Interviewer: How does a small helical protein hold a surface where lysines and arginines, which call for acids, surround a greasy, aromatic patch, with a glutamate nearby that would repel those same acids? That is the problem posed by this site on ribosomal RNA small subunit methyltransferase G from Desulfovibrionales, an enzyme that methylates ribosomal RNA. The sequence shown may be one domain of it.

Target sequence: MNETLDAARVAAASDRLGRALTDDQTGLLAVYLGLLVKWNSRMNLVGPATWQEILETLIQDSWHLADLLQTIEPQPAETLDLGAGAGLPGIPLRVFWTAGDYWLVEPRQKRALFMEQAAAHMRLPRTRVLCARMEALPQARRQAGLIVSRAFMPWKKLLAEVRGYLAPGGRVLVMSNEASGETVDGFALEVERDYAVAGKTRWFRLFRLVGEDFR

Starting binder, a minibinder of 63 residues: SLEEKKEELKNKYASLLVEEGKKVVEEYGGDEDLLAEKMSDLIVDVYVDYMEALIEAHLEYTD

The predicted pose of the binder on its target:
């Protein structure tokens, strides 16, 4: 069944979750949710089985992230979403936050193909998929203003490994279920902010690369 | 094989894009803005179909 998910139902559901969507945002999310449901039984893209559960437990990360990212200065010219999976949070994020070039990095072919289809269908501006491991990224992709990660690797290891992928003053956004208050040498913790999704507390932790020349 | 199927699909959709693109240019080539719009629509439609075919091929030939 290839019918488009009813956008009015998506709008009503997100309104009940406290998020009023524009007609355009509703239409784009309906496309993405429909594609997830279509392929999930054969590809195990996400844990929840219904579009309602996906919206309630996963999509909310993306609109909360958009709210945070709209406040940073400068807005990044380039973002890498490492371990992008089925495109969460990145693809729905691009419904709300369209700054710069956004690269969805995912080595698993079927998931990368799914994201290619979704981004194309949604006509997301400046949003591209790289089916590759991060270590195989070309030098042009190693000057990011922002790196986004959702459960890609332990966060201290992530910060150590992505240092060479950041432009000066670049930032790393880590999504987690716990606050820490910690950072590692070379990074300042700029923001640690909680938000609620489906009755659970989740966290954004935003780190900024600090220059070695200021020692 | 999956690789043979992928090459077949690449050639099929590349040929489709060229063939349909010529029709778009013939029909809309006198209006630069409309041509750009119609060509963009075609490219997106062909690419979405190509991606679906690749997904199906991967599901057929892999776990």
């Amino acid at each position: 069944m290839n019918e488009t998910l009813d956008a009015a139902r998506v709008a009503a559901a997100s309104d009940r979750l406290g998020r009023a969507l524009t007609d355009d945002q509703t239409g784009l999310l309906a496309v993405y949710l429909g594609l997830l449901v279509k392929w999930n039984s054969r590809m195990n893209l996400v844990g929840p089985a219904t579009w309602q559960e996906i919206l309630e437990t996963l999509i909310q990360d993306s609109w909360h992230l958009a709210d945070l990212l709209q406040t940073i200065e400068p807005q990044p010219a380039e973002t890498l979403d490492l371990g992008a999976g089925a495109g969460l949070p990145g693809i729905p994020l691009r419904v709300f936050w369209t700054a710069g070039d956004y690269w969805l990095v995912e080595p698993r072919q079927k998931r990368a193909l799914f994201m290619e289809q979704a981004a194309a269908h949604m006509r997301l501006p400046r949003t591209r998929v790289l089916c590759a491991r991060m270590e195989a990224l070309p030098q042009a992709r190693r000057q990011a203003g922002l790196i986004v990660s959702r459960a890609f690797m332990p966060w201290k290891k992530l910060l150590a490994e992505v240092r060479g992928y950041l432009a000066p003053g670049g930032r790393v956004l880590v999504m987690s279920n716990e606050a820490s208050g910690e950072t590692v040498d070379g990074f300042a913790l700029e923001v640690e902010r909680d938000y609620a999704v489906a009755g659970k507390t989740r966290w954004f932790r935003l780190f900024r690369l600090v220059g070695e020349d200021f020692r | 094989s999956l690789e043979e199927k992928k090459e077949e699909l690449k050639n099929k959709y590349a040929s489709l894009l060229v063939e349909e693109g010529k029709k778009v240019v013939e029909e809309y080539g006198g209006d630069e803005d409309l041509l750009a719009e119609k060509m963009s629509d075609l490219i997106v439609d062909v690419y979405v179909d190509y991606m679906e075919a690749l997904i199906e091929a991967h599901l057929e030939y892999t776990d």

Designer: Everything here is computed, both structures and outcomes, so a laboratory test might disagree. In the starting model, the binder's second helix does nearly all the work. Its Asp41, Glu52 and Glu56 form salt bridges with the target's Arg123, Lys38 and Arg42. Between them, Val44, Val48, Met51, Leu54, Ile55 and Leu59 supply greasy contact, Tyr47 hydrogen-bonds to the target's Glu116, and His58 hydrogen-bonds to its Gln109.

Interviewer: Take the first variant, isoleucine 43 to threonine. What does that residue do?

Designer: Ile43 is on the second helix but has no steady contact with the target. The swap is predicted to leave binding about where it was, so the parent sequence stays as it is. Thr43 makes no steady contact either, which may be why so little changes.

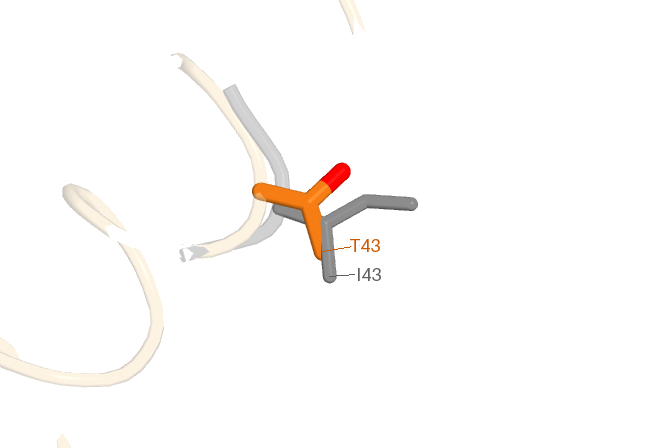
Isoleucine 43 to threonine, with the old side chain gray and the new one orange; target residues are blue in these close-ups, but none lies near enough to be drawn here. These views use one predicted model apiece and draw its polar contacts as dashes; the text counts only contacts that most of the models share.

Interviewer: And glutamate 56 to alanine?

Designer: Glu56, also on the second helix, lies against the target's Trp39 and forms a salt bridge with its Arg42. Computed binding goes down sharply, and the swap is not kept. The model no longer settles on a dependable placement, so there are no new contacts to read. Alanine has no charge to offer Arg42, which probably matters here.

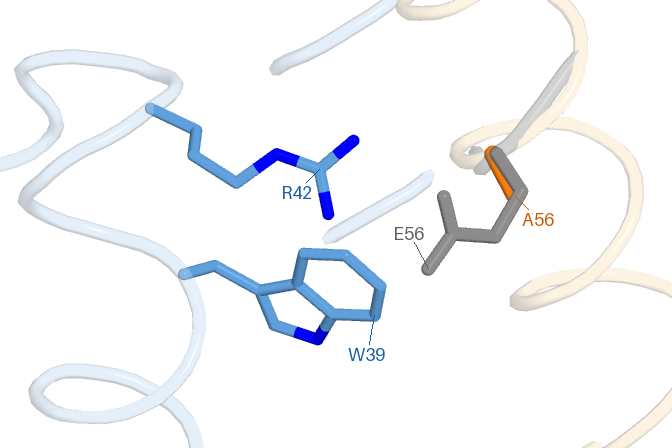
Glutamate 56 to alanine, laid onto the earlier design's pose, with the target's Trp39 and Arg42.

Interviewer: The next variant combines valine 44 to leucine, valine 48 to leucine and isoleucine 55 to methionine. All of those stay greasy.

Designer: They do. Val44 rests on the target's Arg123, Val48 on Ala120 and His121, and Ile55 on Trp39, Leu113 and Gln117. Together, the swaps are predicted to destabilize the complex badly, and the parent sequence stands. No reliable pose remains. Since all the replacements are still nonpolar, the trouble may be size and shape, but the variant can't say which swap is responsible.

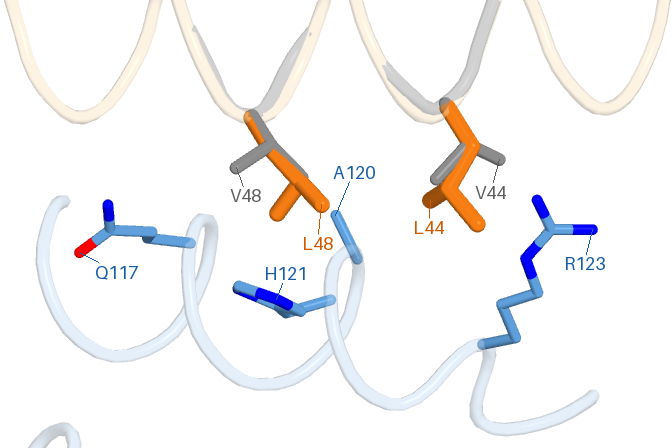
Valine 44 to leucine and valine 48 to leucine, laid onto the earlier design's pose, with the target's Gln117, Ala120, His121 and Arg123.

Interviewer: What about valine 44 to isoleucine, glutamate 52 to aspartate and aspartate 63 to glutamate, made together?

Designer: Val44 is the residue on Arg123. Glu52 has a salt bridge with the target's Lys38, a hydrogen bond to Gln117 and contact with Trp39. Asp63, in the tail, only grazes Lys110. This variant is expected to hurt binding severely, so nothing carries forward. Its pose is too uncertain to show what replaces those contacts. Aspartate keeps the charge of glutamate but is shorter, so it may reach Lys38 less well; the other swaps could also contribute.

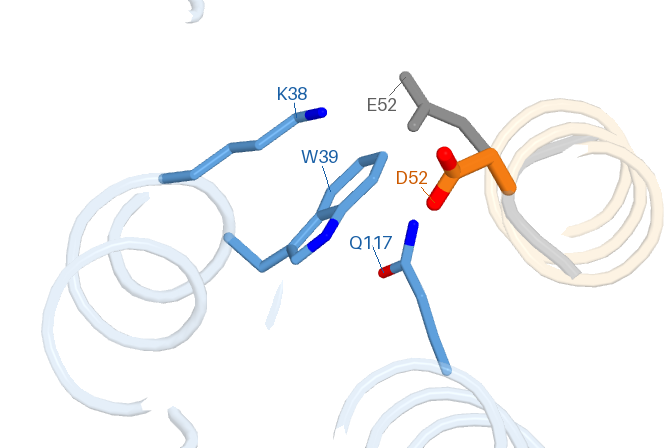
Glutamate 52 to aspartate, laid onto the earlier design's pose, with the target's Lys38, Trp39 and Gln117.

Interviewer: Now a single swap, methionine 51 to glutamate.

Designer: Met51 sits mid-helix against the target's Glu116 and Gln117. The swap is predicted to diminish binding by a wide margin, and Met51 stays. The model finds no trustworthy arrangement for Glu51. A likely reason is repulsion, since the swap brings a negative charge towards Glu116.

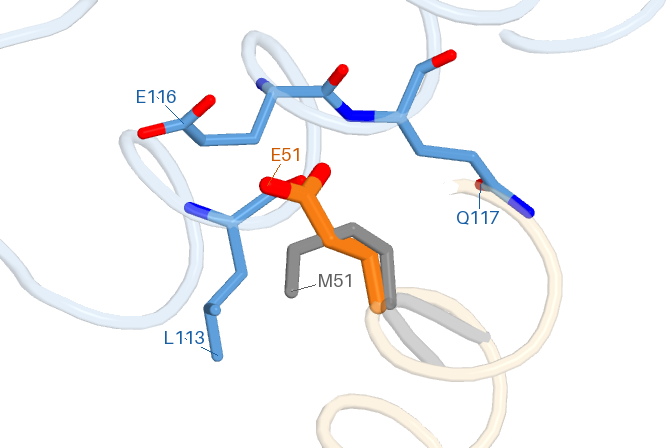
Methionine 51 to glutamate, laid onto the earlier design's pose, with the target's Leu113, Glu116 and Gln117.

Interviewer: Tyrosine 47 to valine?

Designer: Tyr47 hydrogen-bonds to the target's Glu116 and lies against Ala120. Without it, computed binding drops steeply, and the parent sequence is unchanged. Again, the predicted placement is unreliable. Valine is smaller and its side chain can't form a hydrogen bond, so it probably can't do tyrosine's job.

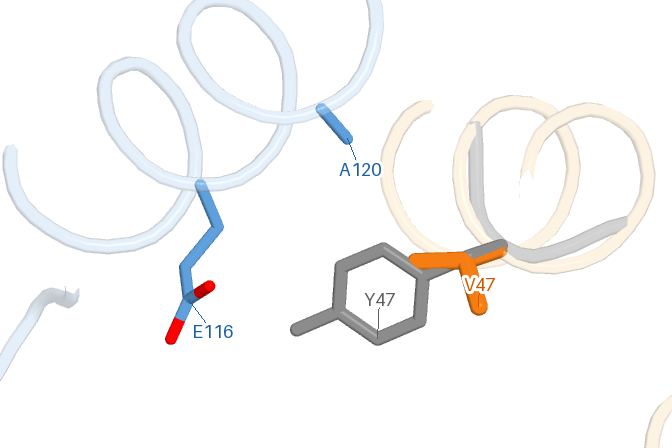
Tyrosine 47 to valine, laid onto the earlier design's pose, with the target's Glu116 and Ala120.

Interviewer: Threonine 62 to glycine would remove another hydrogen bond.

Designer: Yes, Thr62, in the loop after the helix, hydrogen-bonds to the target's Lys110. Yet computed binding goes up, and Gly62 enters the parent sequence. The glycine has no steady contact with the target. The contacts don't explain the gain; they suggest only that this hydrogen bond is dispensable in the model.

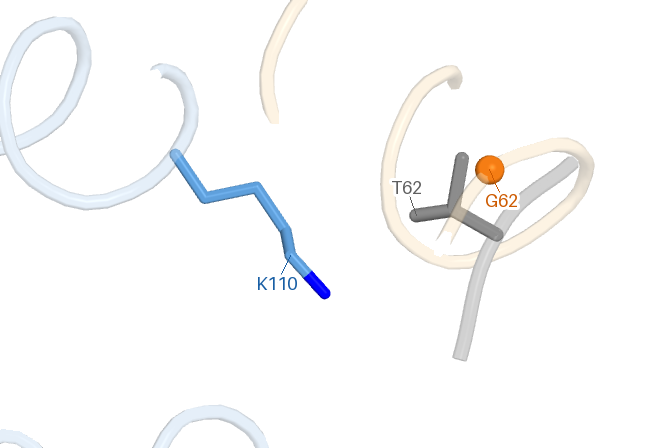
Threonine 62 to glycine, with the target's Lys110.

Interviewer: On that parent, the next variant has serine 1 to glycine, alanine 14 to glycine and, once more, isoleucine 43 to threonine.

Designer: Ser1 is at the start of the chain, Ala14 on the first helix and Ile43 on the second, and none has a steady contact with the target. The set is predicted to boost binding, and all of it is carried forward. The new residues don't touch the target steadily either, so the contacts offer no reason. Threonine 43 made little difference alone in the earlier parent, but that doesn't settle which swap helps here.

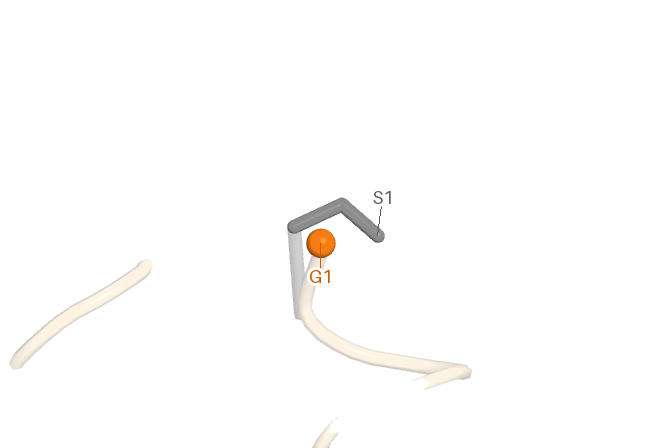
Serine 1 to glycine, with no target residue near enough to be drawn.

Interviewer: Then glutamate 27 to alanine with aspartate 49 to asparagine. Both remove a negative charge.

Designer: Both also lie away from the steady contacts, Glu27 on the first helix and Asp49 on the second. The pair is predicted to stabilize the complex, and both swaps join the parent sequence. Neither new residue gains a steady contact. The binder is rich in acids, so less repulsion within it is one possible reason, though nothing at the interface confirms that.

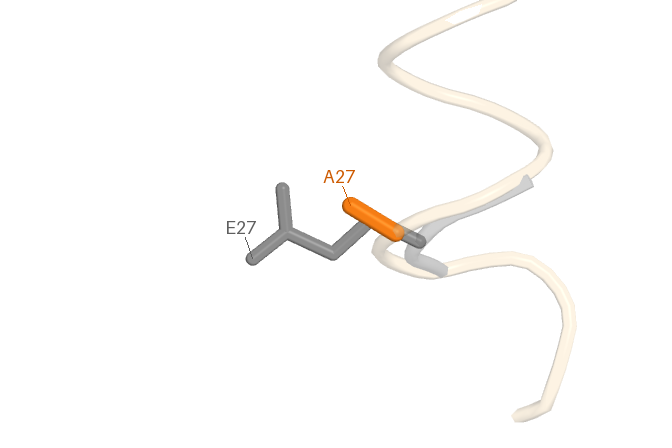
Glutamate 27 to alanine, with no target residue near enough to be drawn.

Interviewer: Back to the contact face: tyrosine 47 to asparagine plus glutamate 52 to arginine.

Designer: Here Tyr47 has its hydrogen bond to Glu116, and Glu52 its salt bridge with Lys38. The double swap is expected to hurt a great deal, and the parent sequence holds. No confident set of new contacts emerges. Arginine would put a positive charge where Glu52 met the positive Lys38, a plausible source of repulsion, but the loss of Tyr47 is mixed in.

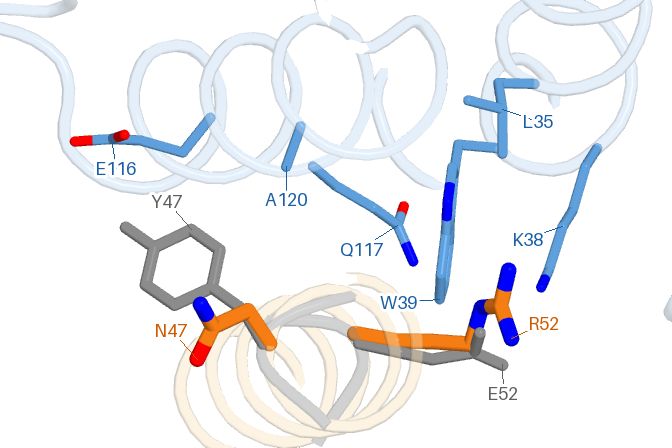
Glutamate 52 to arginine and tyrosine 47 to asparagine, laid onto the earlier design's pose, with the target's Leu35, Lys38, Trp39, Glu116, Gln117 and Ala120.

Interviewer: Glutamate 19 to serine is far from all that, isn't it?

Designer: It is on the first helix, with no steady contact with the target. Even so, computed binding falls heavily, and Glu19 stays. The model loses its firm placement of the binder. The contacts don't explain why, but the result warns against treating every distant position as free to change.

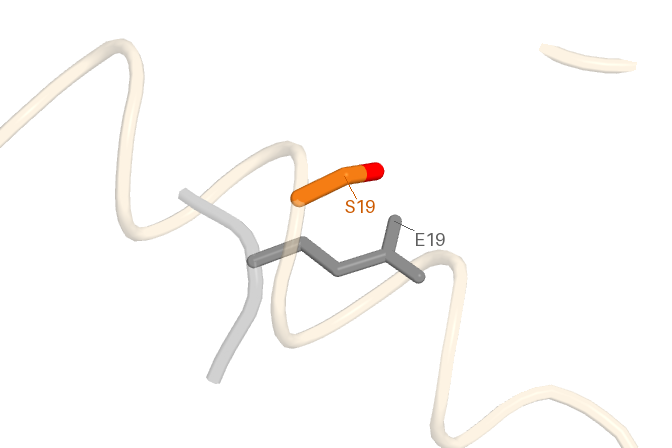
Glutamate 19 to serine, laid onto the earlier design's pose, with no target residue near enough to be drawn.

Interviewer: Aspartate 45 to lysine reverses a charge.

Designer: Asp45 is on the second helix but has no steady contact with the target. The swap is predicted to boost binding, and Lys45 becomes part of the parent sequence. It, too, makes no steady contact. Offsetting some of the binder's excess negative charge may help, but that is a guess.

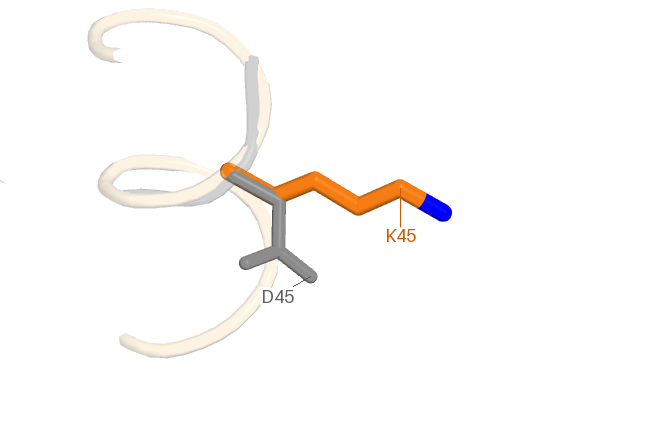
Aspartate 45 to lysine, with no target residue near enough to be drawn.

Interviewer: Next come aspartate 41 to alanine, leucine 54 to phenylalanine and leucine 59 to methionine, all in one variant.

Designer: Asp41 pairs with the target's Arg123, Leu54 sits on Leu113, and Leu59 covers Trp39, Arg42 and Lys110. Together, the swaps are predicted to destabilize the complex strongly, so none is kept. The pose is not dependable enough to give new contacts. Alanine can't form a salt bridge with Arg123, which may be part of the cause, but the leucine swaps can't be separated from it.

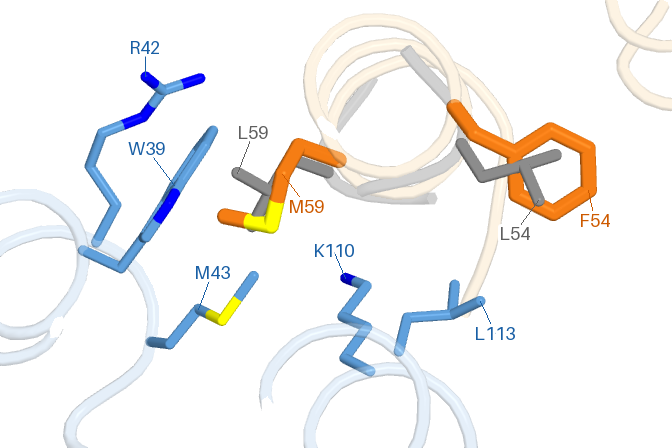
Leucine 59 to methionine and leucine 54 to phenylalanine, with the target's Trp39, Arg42, Met43, Lys110 and Leu113.

Interviewer: Could more aromatic surface help, with aspartate 41 to tyrosine and methionine 51 to tyrosine?

Designer: Asp41 brings the salt bridge with Arg123, and Met51 the contact with Glu116 and Gln117. Computed binding goes down, clearly but less drastically than in the variants that lose their pose, and the parent sequence remains. Tyr51 touches Leu113, Glu116, Gln117 and Ala120, while Tyr41 has no steady contact. Tyr47 loses its hydrogen bond to Glu116 and its contact with Ala120, and Val48 lets go of Gln117. The bulkier Tyr51 may disturb these neighbors, though the lost charge at 41 could matter as much.

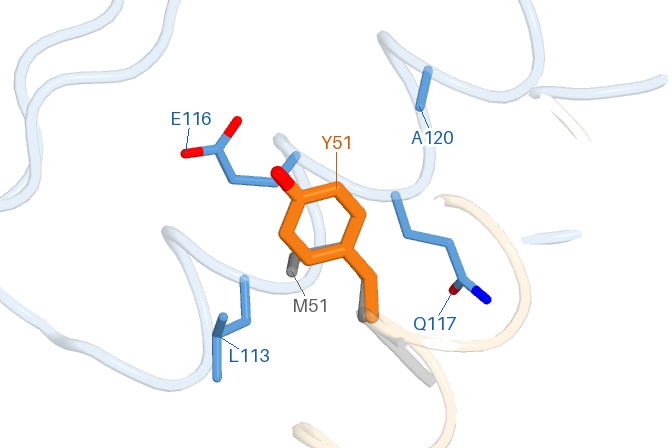
Methionine 51 to tyrosine, with the target's Leu113, Glu116, Gln117 and Ala120.

Interviewer: And leucine 17 to phenylalanine with glutamate 37 to lysine?

Designer: Leu17 is on the first helix and Glu37 on the second, neither in steady contact with the target. The pair is predicted to make almost no difference, so the parent sequence keeps its leucine and glutamate. Neither new residue reaches the target steadily, which fits the flat result.

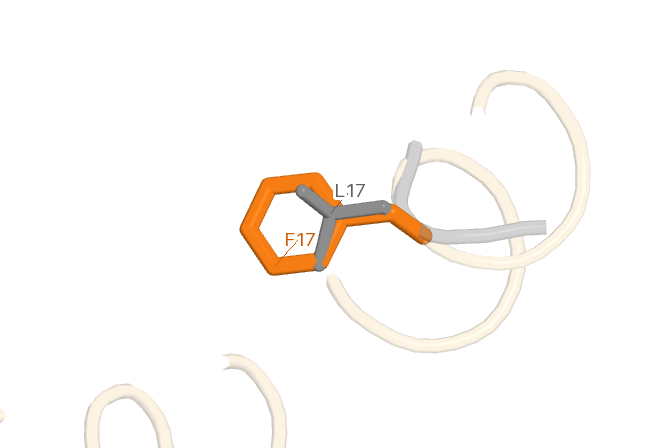
Leucine 17 to phenylalanine, with no target residue near enough to be drawn.

Interviewer: Where does that leave the design?

Designer: The best design is the parent sequence that includes lysine 45. It is predicted to bind far better than the starting one.

Final binder: GLEEKKEELKNKYGSLLVEEGKKVVEAYGGDEDLLAEKMSDLTVKVYVNYMEALIEAHLEYGD

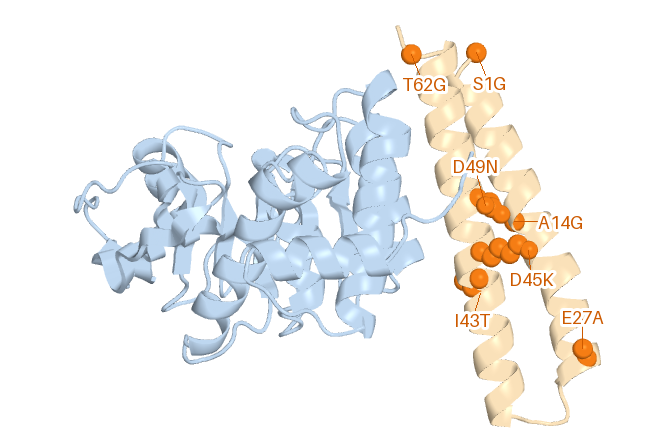
The whole final complex, with the target pale blue, the binder pale orange and the side chains that differ from the start as orange spheres.

Interviewer: So what does this target want from a binder?

Designer: The predictions favor keeping the second helix's contact face and making changes elsewhere. They favor acids at 41, 52 and 56, facing Arg123, Lys38 and Arg42. The case is clearest at 56, where the swap was made alone; at 41 and 52 other swaps came along. Tyrosine suits 47, where valine alone fares badly. At 51 they favor uncharged methionine, and an acid near Glu116 is best avoided.

Interviewer: And the greasy positions?

Designer: Valine at 44 and 48, isoleucine at 55 and leucine at 54 and 59 are the safer choices, although their replacements were only tried in groups. His58 contacts Gln109, Lys110 and Leu113, but no variant tests it. Every predicted gain comes from swaps that end without a steady contact, at 1, 14, 43, 27, 49, 45 and 62, and several of those are known only as sets. Glu19 shows that such positions still need checking one at a time.